Mutations in an antibody Fv modelled against a DUF2007 domain protein

The target is a DUF2007 domain-containing protein from Bacillota, with the sequence: MQYKTDMETYLRLKQCLSELYPEVEVALLQSDPVLKQLGFVENVPCIIELNITEEQRNVIRDKVIQFEIDAFNTIDGEDPSENSEDYKNYCRYGWLFDFL

The starting Fv, numbered sequentially along each chain, is: VH: EVQLVESGGGLVQPGGSLRLSCAASGFTISDAWIHWVRQSPGKGLEWVARINVGGGSTRYADSVKGRFTISADTSKNTAYLQMNSLRAEDTAIYYCSRGEGRRPFILDYWGQGTLVTVSS VL: DIQMTQSPILLSASVGDRVTITCRASQDLEGALAWYQQRTNGSPRLLIYSERILHSGVPSRFSGSRSGTDFTLTISSLQPEDEADYYCQQYYLLPLTFGAGTKVEIK

Here is the predicted structure of the unmutated complex.
């Protein structure tokens, strides 16, 4: 499936997928760096292709849910706003649940 | 349909106390995190406190720690901010807001606010 | 504490213009940034979270992006109802902190 986005989103998505579930790949189909160079846009526009099955989407979503559980388990009274590694993982990957 | 309504603001002298209420409807507060955020012309938006209602944990900004207490009554679907030892710099419009349980620090709904004025 | 520096403080634009508001964080946020709109005499309203995800019911003319620690809110075609103050908020670290705001006026 093809999506219009920007280069920052593409690079972040590629990095997150490579770390979390590398079997899903994202491909850069087009980019237009001249539009940023000329000052028409703030970020380089691009078109990406992401082919993901429902099974693969569910694997990623399950991983994100586990980061949420790990980050927000307050049984011991610890607050994830203490910049814990679990909270960092939630921040880093949590957007994938809504994006994909 | 989600709604938050603040009440309890008013004029108080320095050193005084007020209790603010945040009545919630359209969702169950035990599934959510409730925040208090205040707004003043000089300081803009300033986070004050939050409670994970289901888990019971609380956090406070340093400027209010030891003076303010956030709490909740799940049977009334209402959160509270008890404000003691009030100072002139606490003068602000106080909002309560919701952090939905999977995104507790993203404030997706806000009340209309209640004005607290601390003046001699 | 994480400082959020917004620019410009005041922006005057015409209906139909493309409007860009910038927020710089004093450190990396891992994408933990939200944008809020506040109309005159109103409460803040969530527009965007996770730097670029539109909150439910927010018009598609709003978009968010990031370059390093610089975050951008863009209104692709300014409408009269977009006249408001706009705030960024980081939620990477307590205390939650907000930018000082950008006032958008219709000229």

All structures and binding effects described here are computed predictions rather than measurements.

Step 1 combines heavy-chain S57A/R102S with light-chain R52S/Y92D, and predicted affinity decreases sharply. No reliable complex emerges. In the starting design, heavy-chain Arg102 and light-chain Arg52 form salt bridges with target Glu68 and Asp6, while light-chain Tyr92 lies against target Lys88 and Cys91. Shortening all three may remove too much support, but their effects cannot be separated. The starting Fv remains the working design.

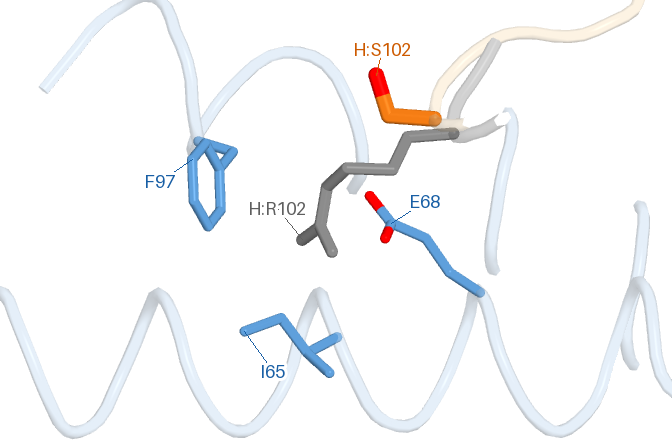
Heavy-chain R102S near target Ile65, Glu68 and Phe97, overlaid on the earlier pose, with the old side chain gray, the new one orange and target residues blue. Here and below, any dashes link polar atoms that lie close in one sampled model; the discussion ignores those that don't recur across predictions.

Step 2 makes light-chain R52Y in CDR-L2, and the modelled interface deteriorates. Tyrosine rests against target Glu8, Thr9 and Arg12 in a shifted pose, but loses arginine's salt bridge to Asp6 and hydrogen bond to Thr9. The new packing apparently cannot replace these polar contacts, and Arg52 stays.

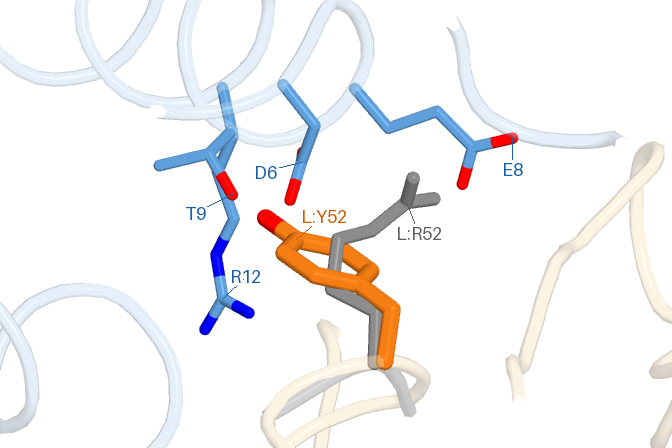
Light-chain R52Y with target Asp6, Glu8, Thr9 and Arg12, the old binder overlaid on the new pose.

In step 3, heavy-chain S57T with light-chain E30I/Y91N/Y92K is predicted to diminish binding greatly. The variant has no dependable pose and is dropped. Isoleucine cannot keep the salt bridge from light-chain Glu30 to target Arg92, and the new lysine would sit near target Lys88. Both changes plausibly suit this basic patch poorly.

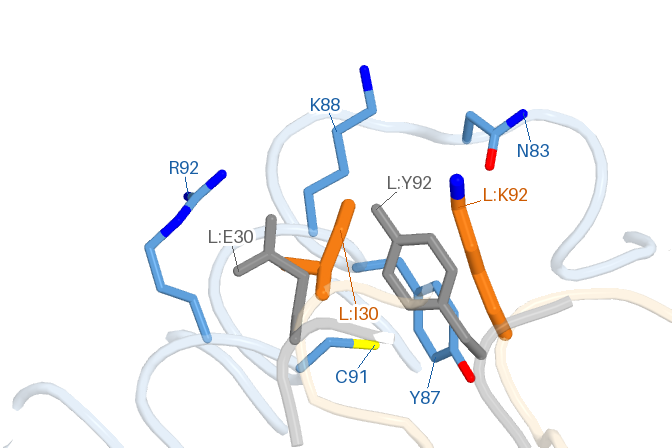
Light-chain E30I/Y92K with target Asn83, Tyr87, Lys88, Cys91 and Arg92.

Step 4, heavy-chain R103S in CDR-H3, leaves predicted affinity essentially unchanged. The salt bridge to target Asp98 disappears, and serine only grazes Tyr90. That ion pair therefore seems dispensable, although without a gain the working design keeps Arg103.

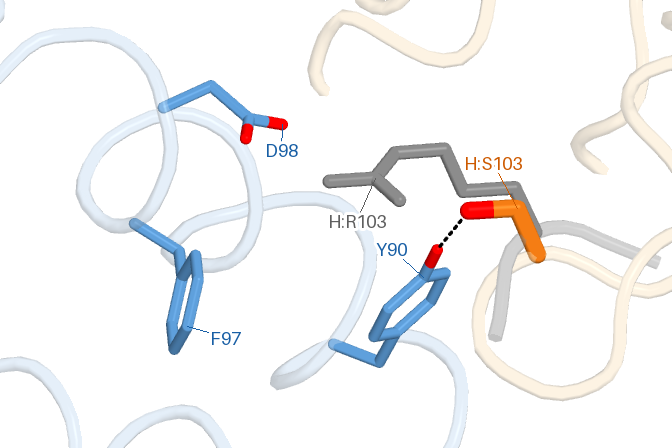
Heavy-chain R103S with target Tyr90, Phe97 and Asp98.

Step 5 makes light-chain L29I in CDR-L1, and predicted affinity increases. Neither side chain touches the target consistently. Elsewhere, light-chain Leu94 gains contact with target Asp79 and Leu93 leaves target Asn83. The contacts do not explain the gain, though the β-branched isoleucine might adjust the loop from within. L29I joins the working design.

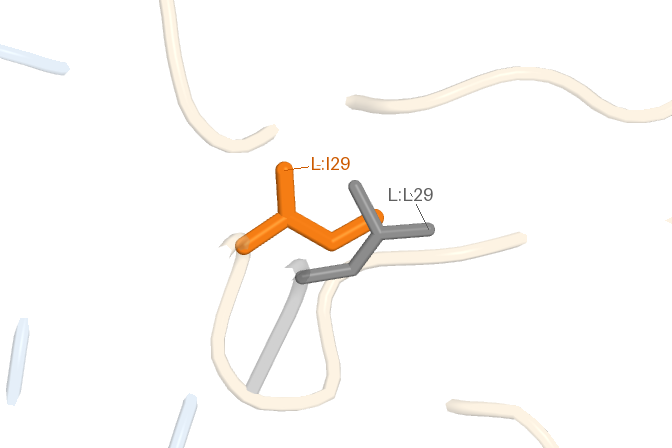
Light-chain L29I, with no target residue near enough to show.

With light-chain E30V/G31D/E51W/I53W in step 6, the modelled interface deteriorates severely. No trustworthy pose is found, so the set is discarded. Valine forfeits the salt bridge to target Arg92, aspartate adds a side chain beside target Cys91, and a bulky tryptophan replaces the isoleucine lying against target Trp95 and Phe99. Lost charge pairing and crowding are both possible causes.

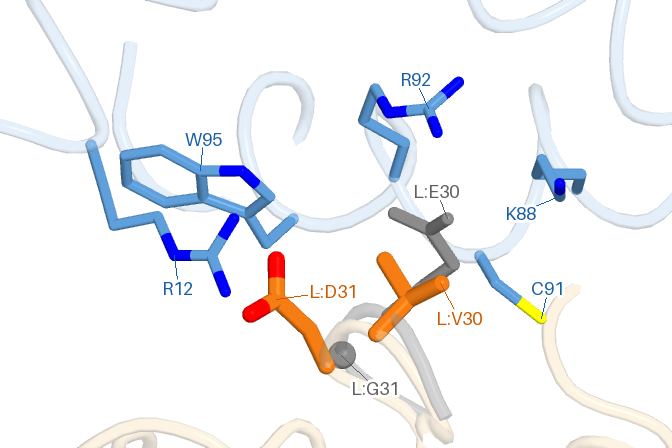
Light-chain E30V/G31D with target Arg12, Lys88, Cys91, Arg92 and Trp95.

Step 7 pairs light-chain G31A/R52Y, and predicted affinity decreases steeply. Ala31 brushes target Arg12, where glycine brushed Cys91. Tyr52 retains arginine's contact with target Trp95 but loses Thr9, and heavy-chain Phe105 leaves target Phe72 and Pro80. R52Y was already unfavorable alone, on an earlier design, so alanine's share is uncertain. Neither mutation is kept.

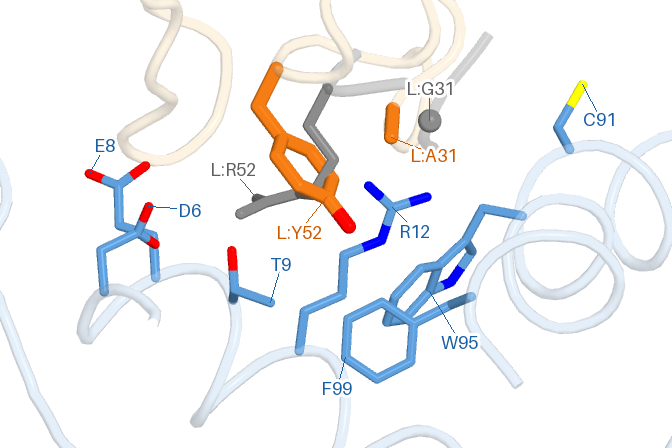
Light-chain G31A/R52Y with target Asp6, Glu8, Thr9, Arg12, Cys91, Trp95 and Phe99.

In step 8, heavy-chain G55R/G56S/F105Y with light-chain Y49E is predicted to boost binding. Where glycine made no lasting contact, Arg55 in CDR-H2 hydrogen-bonds to the target backbone at Phe72, Asn73 and Thr74 and pairs with Glu78. Tyr105 in CDR-H3 keeps phenylalanine's packing on target Phe72 and Pro80, loses Tyr87, and adds a hydrogen bond to the Glu78 backbone. Ser56 stays clear of the target, and framework Glu49 gives up tyrosine's contacts with target Asp98. New hydrogen-bond donors probably suit the acidic target loop, although no mutation is isolated. All four enter the working design.

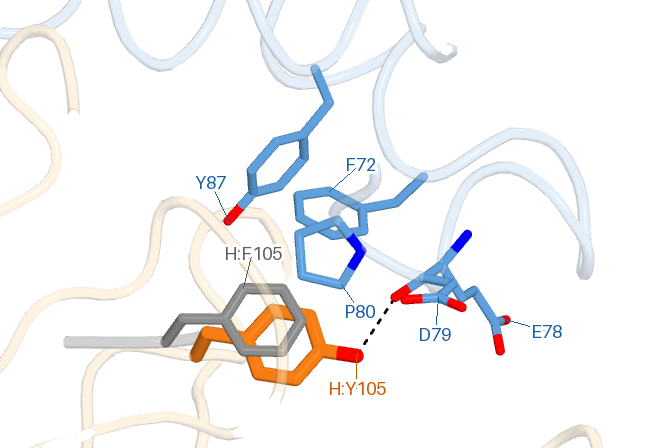
Heavy-chain F105Y with target Phe72, Glu78, Asp79, Pro80 and Tyr87.

Step 9 introduces light-chain E51H/Y91F, and the modelled interface deteriorates greatly. His51 loses glutamate's salt bridge to target Arg12 and its packing on Trp95. Phe91 keeps the backbone hydrogen bond to target Tyr87 but leaves Tyr90, and the backbone bond between light-chain Gly31 and target Cys91 also goes. The missing acid may matter, but either mutation could contribute, and both are set aside.

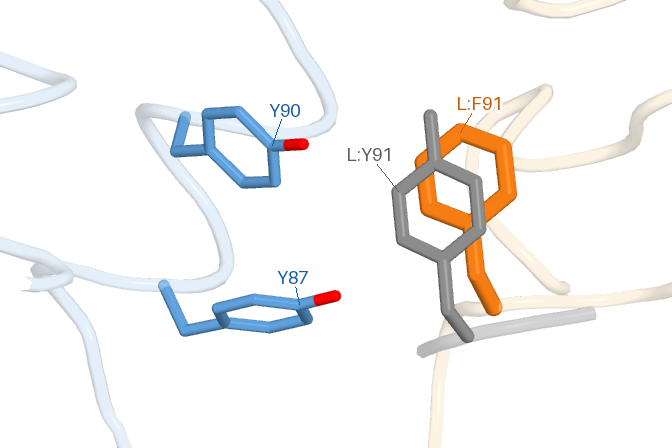
Light-chain Y91F with target Tyr87 and Tyr90.

For heavy-chain S57K with light-chain Y92K in step 10, predicted affinity decreases sharply. The model cannot place this variant reliably, and it is dropped. Ser57 had hydrogen-bonded to target Glu78, while Tyr92 covered target Cys91. A long, charged lysine may fit poorly in place of either the small donor or the aromatic ring.

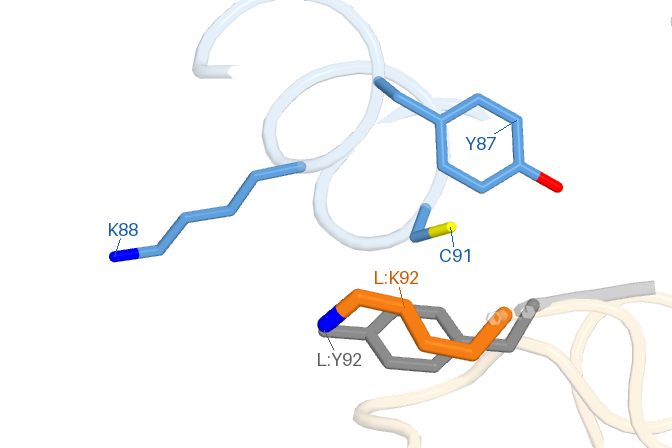
Light-chain Y92K with target Tyr87, Lys88 and Cys91.

Step 11, light-chain A32F in CDR-L1, is predicted to diminish binding greatly. Alanine touches target Cys91, whereas phenylalanine also reaches Lys88 and Arg92. However, the pose shifts, and heavy-chain Trp33, Arg50 and Asn52 lose their hold on target Glu78. The ring probably needs more room than this helix allows, so Ala32 stays.

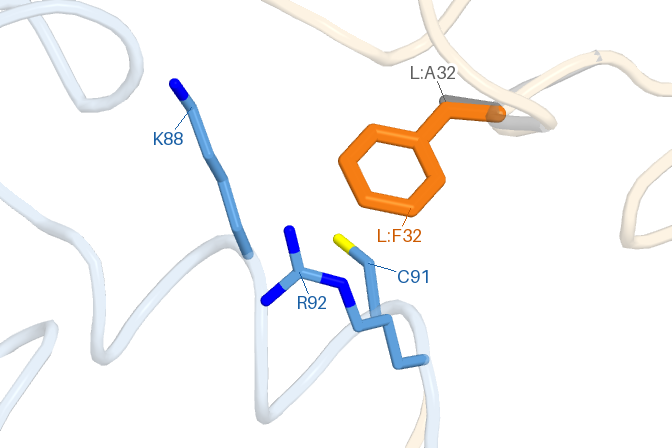
Light-chain A32F with target Lys88, Cys91 and Arg92, the old binder overlaid on the new pose.

Step 12 makes light-chain Y91S in CDR-L3, and predicted affinity holds about level. Serine loses the packing on target Tyr90 but preserves the backbone hydrogen bond to Tyr87, while heavy-chain contacts move from target Glu78 toward Gly77 and Asp79. The ring appears unnecessary, but the working design retains Tyr91.

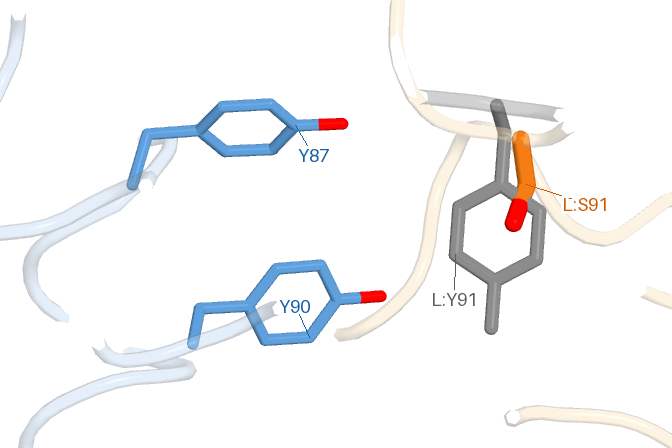
Light-chain Y91S with target Tyr87 and Tyr90.

With heavy-chain Y105D in step 13, the modelled interface deteriorates severely. No credible pose remains. Aspartate removes the ring lying against target Phe72 and Pro80 and would bring negative charge toward Glu78 and Asp79. Lost packing and repulsion likely act together, and Tyr105 is retained.

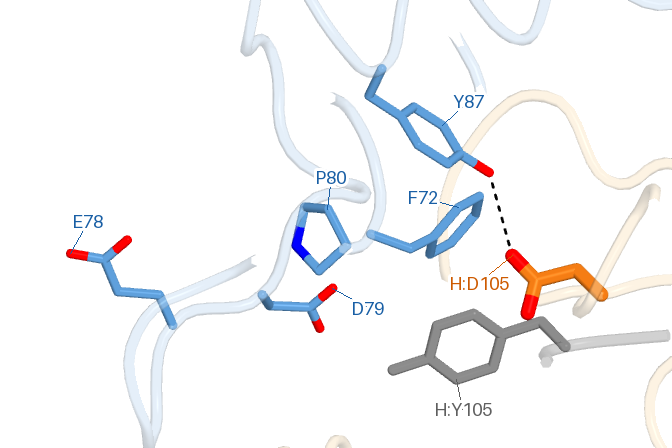
Heavy-chain Y105D with target Phe72, Glu78, Asp79, Pro80 and Tyr87.

Step 14 combines heavy-chain R59T with light-chain S50M, and predicted affinity increases. In CDR-L2, where serine only skimmed target Gly94 and Trp95, methionine packs against both and against Tyr90 and Cys91. In CDR-H2, Thr59 replaces arginine's salt bridge to target Asp79 with a hydrogen bond, and heavy-chain Asn52 and Arg55 gain bonds to the target backbone at Gly77 and Ile75. Filling the largely nonpolar patch is a plausible source of the gain, though threonine may share the credit. Both mutations are carried forward.

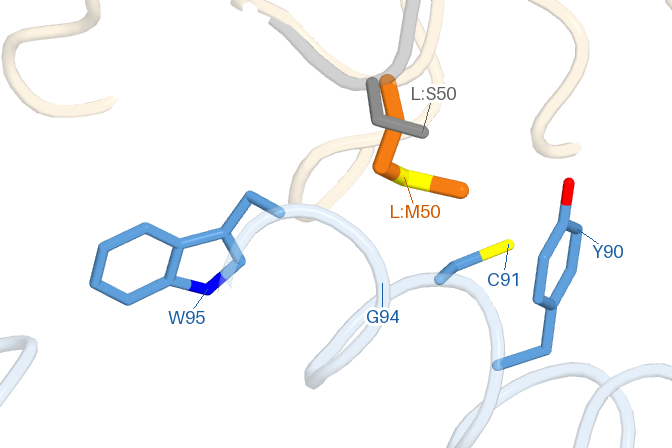
Light-chain S50M with target Tyr90, Cys91, Gly94 and Trp95.

Step 15 makes light-chain Y91F alone, which is predicted to diminish binding. Phenylalanine keeps the backbone bond to target Tyr87 and adds packing on Tyr90, yet heavy-chain Asn52 and Arg55 lose their bonds to the target loop. The local contacts do not explain the decline. Since serine was tolerated on an earlier design, a hydroxyl may matter more here than a ring. Tyr91 stays.

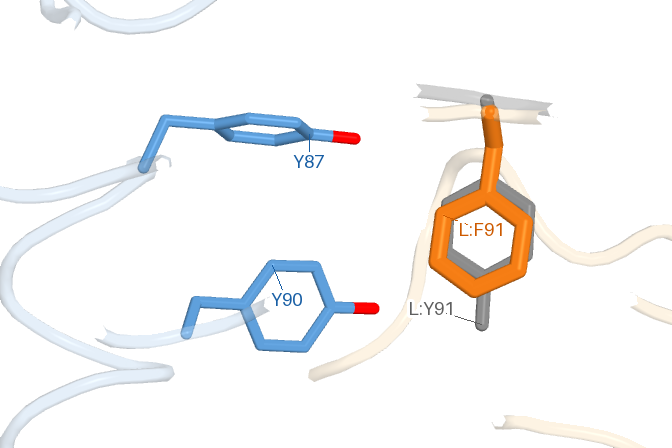
Light-chain Y91F with target Tyr87 and Tyr90.

The best design is that of step 14, carrying heavy-chain G55R/G56S/R59T/F105Y and light-chain L29I/Y49E/S50M. Its interface is confidently modelled, and its predicted affinity is far above that of the starting Fv. Its sequence is: VH: EVQLVESGGGLVQPGGSLRLSCAASGFTISDAWIHWVRQSPGKGLEWVARINVGRSSTTYADSVKGRFTISADTSKNTAYLQMNSLRAEDTAIYYCSRGEGRRPYILDYWGQGTLVTVSS VL: DIQMTQSPILLSASVGDRVTITCRASQDIEGALAWYQQRTNGSPRLLIEMERILHSGVPSRFSGSRSGTDFTLTISSLQPEDEADYYCQQYYLLPLTFGAGTKVEIK

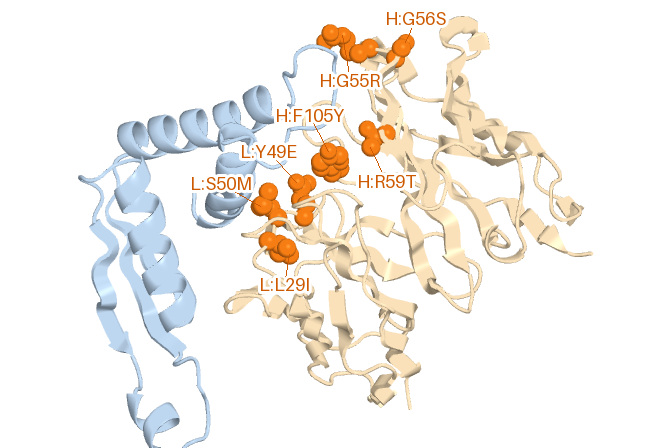
The whole final complex, with the target pale blue, the binder pale orange and side chains that differ from the start as orange spheres.

Against target Phe72 and the adjoining acidic loop, the predictions favor aromatic packing from heavy-chain Trp33 and Tyr105, surrounded by hydrogen-bond donors such as heavy-chain Arg50, Asn52, Arg55, Ser57 and Thr59. On the helical surface around target Cys91 and Trp95, they favor small residues at light-chain Gly31 and Ala32, a flexible nonpolar one at Met50 and an aromatic one at Tyr92, although only position 32 was varied alone. Behind these contacts, they prefer isoleucine to leucine at light-chain position 29.

The favored design also pairs light-chain Glu30 and Glu51 with target Arg92 and Arg12, and heavy-chain Arg102 with target Glu68, though these were changed only in combinations. Heavy-chain position 103 and light-chain position 91 tolerate serine. The predictions argue against an acid at heavy-chain position 105, a bulky ring at light-chain position 32, tyrosine at light-chain position 52 and phenylalanine at light-chain position 91, and more tentatively against a charge at light-chain position 92.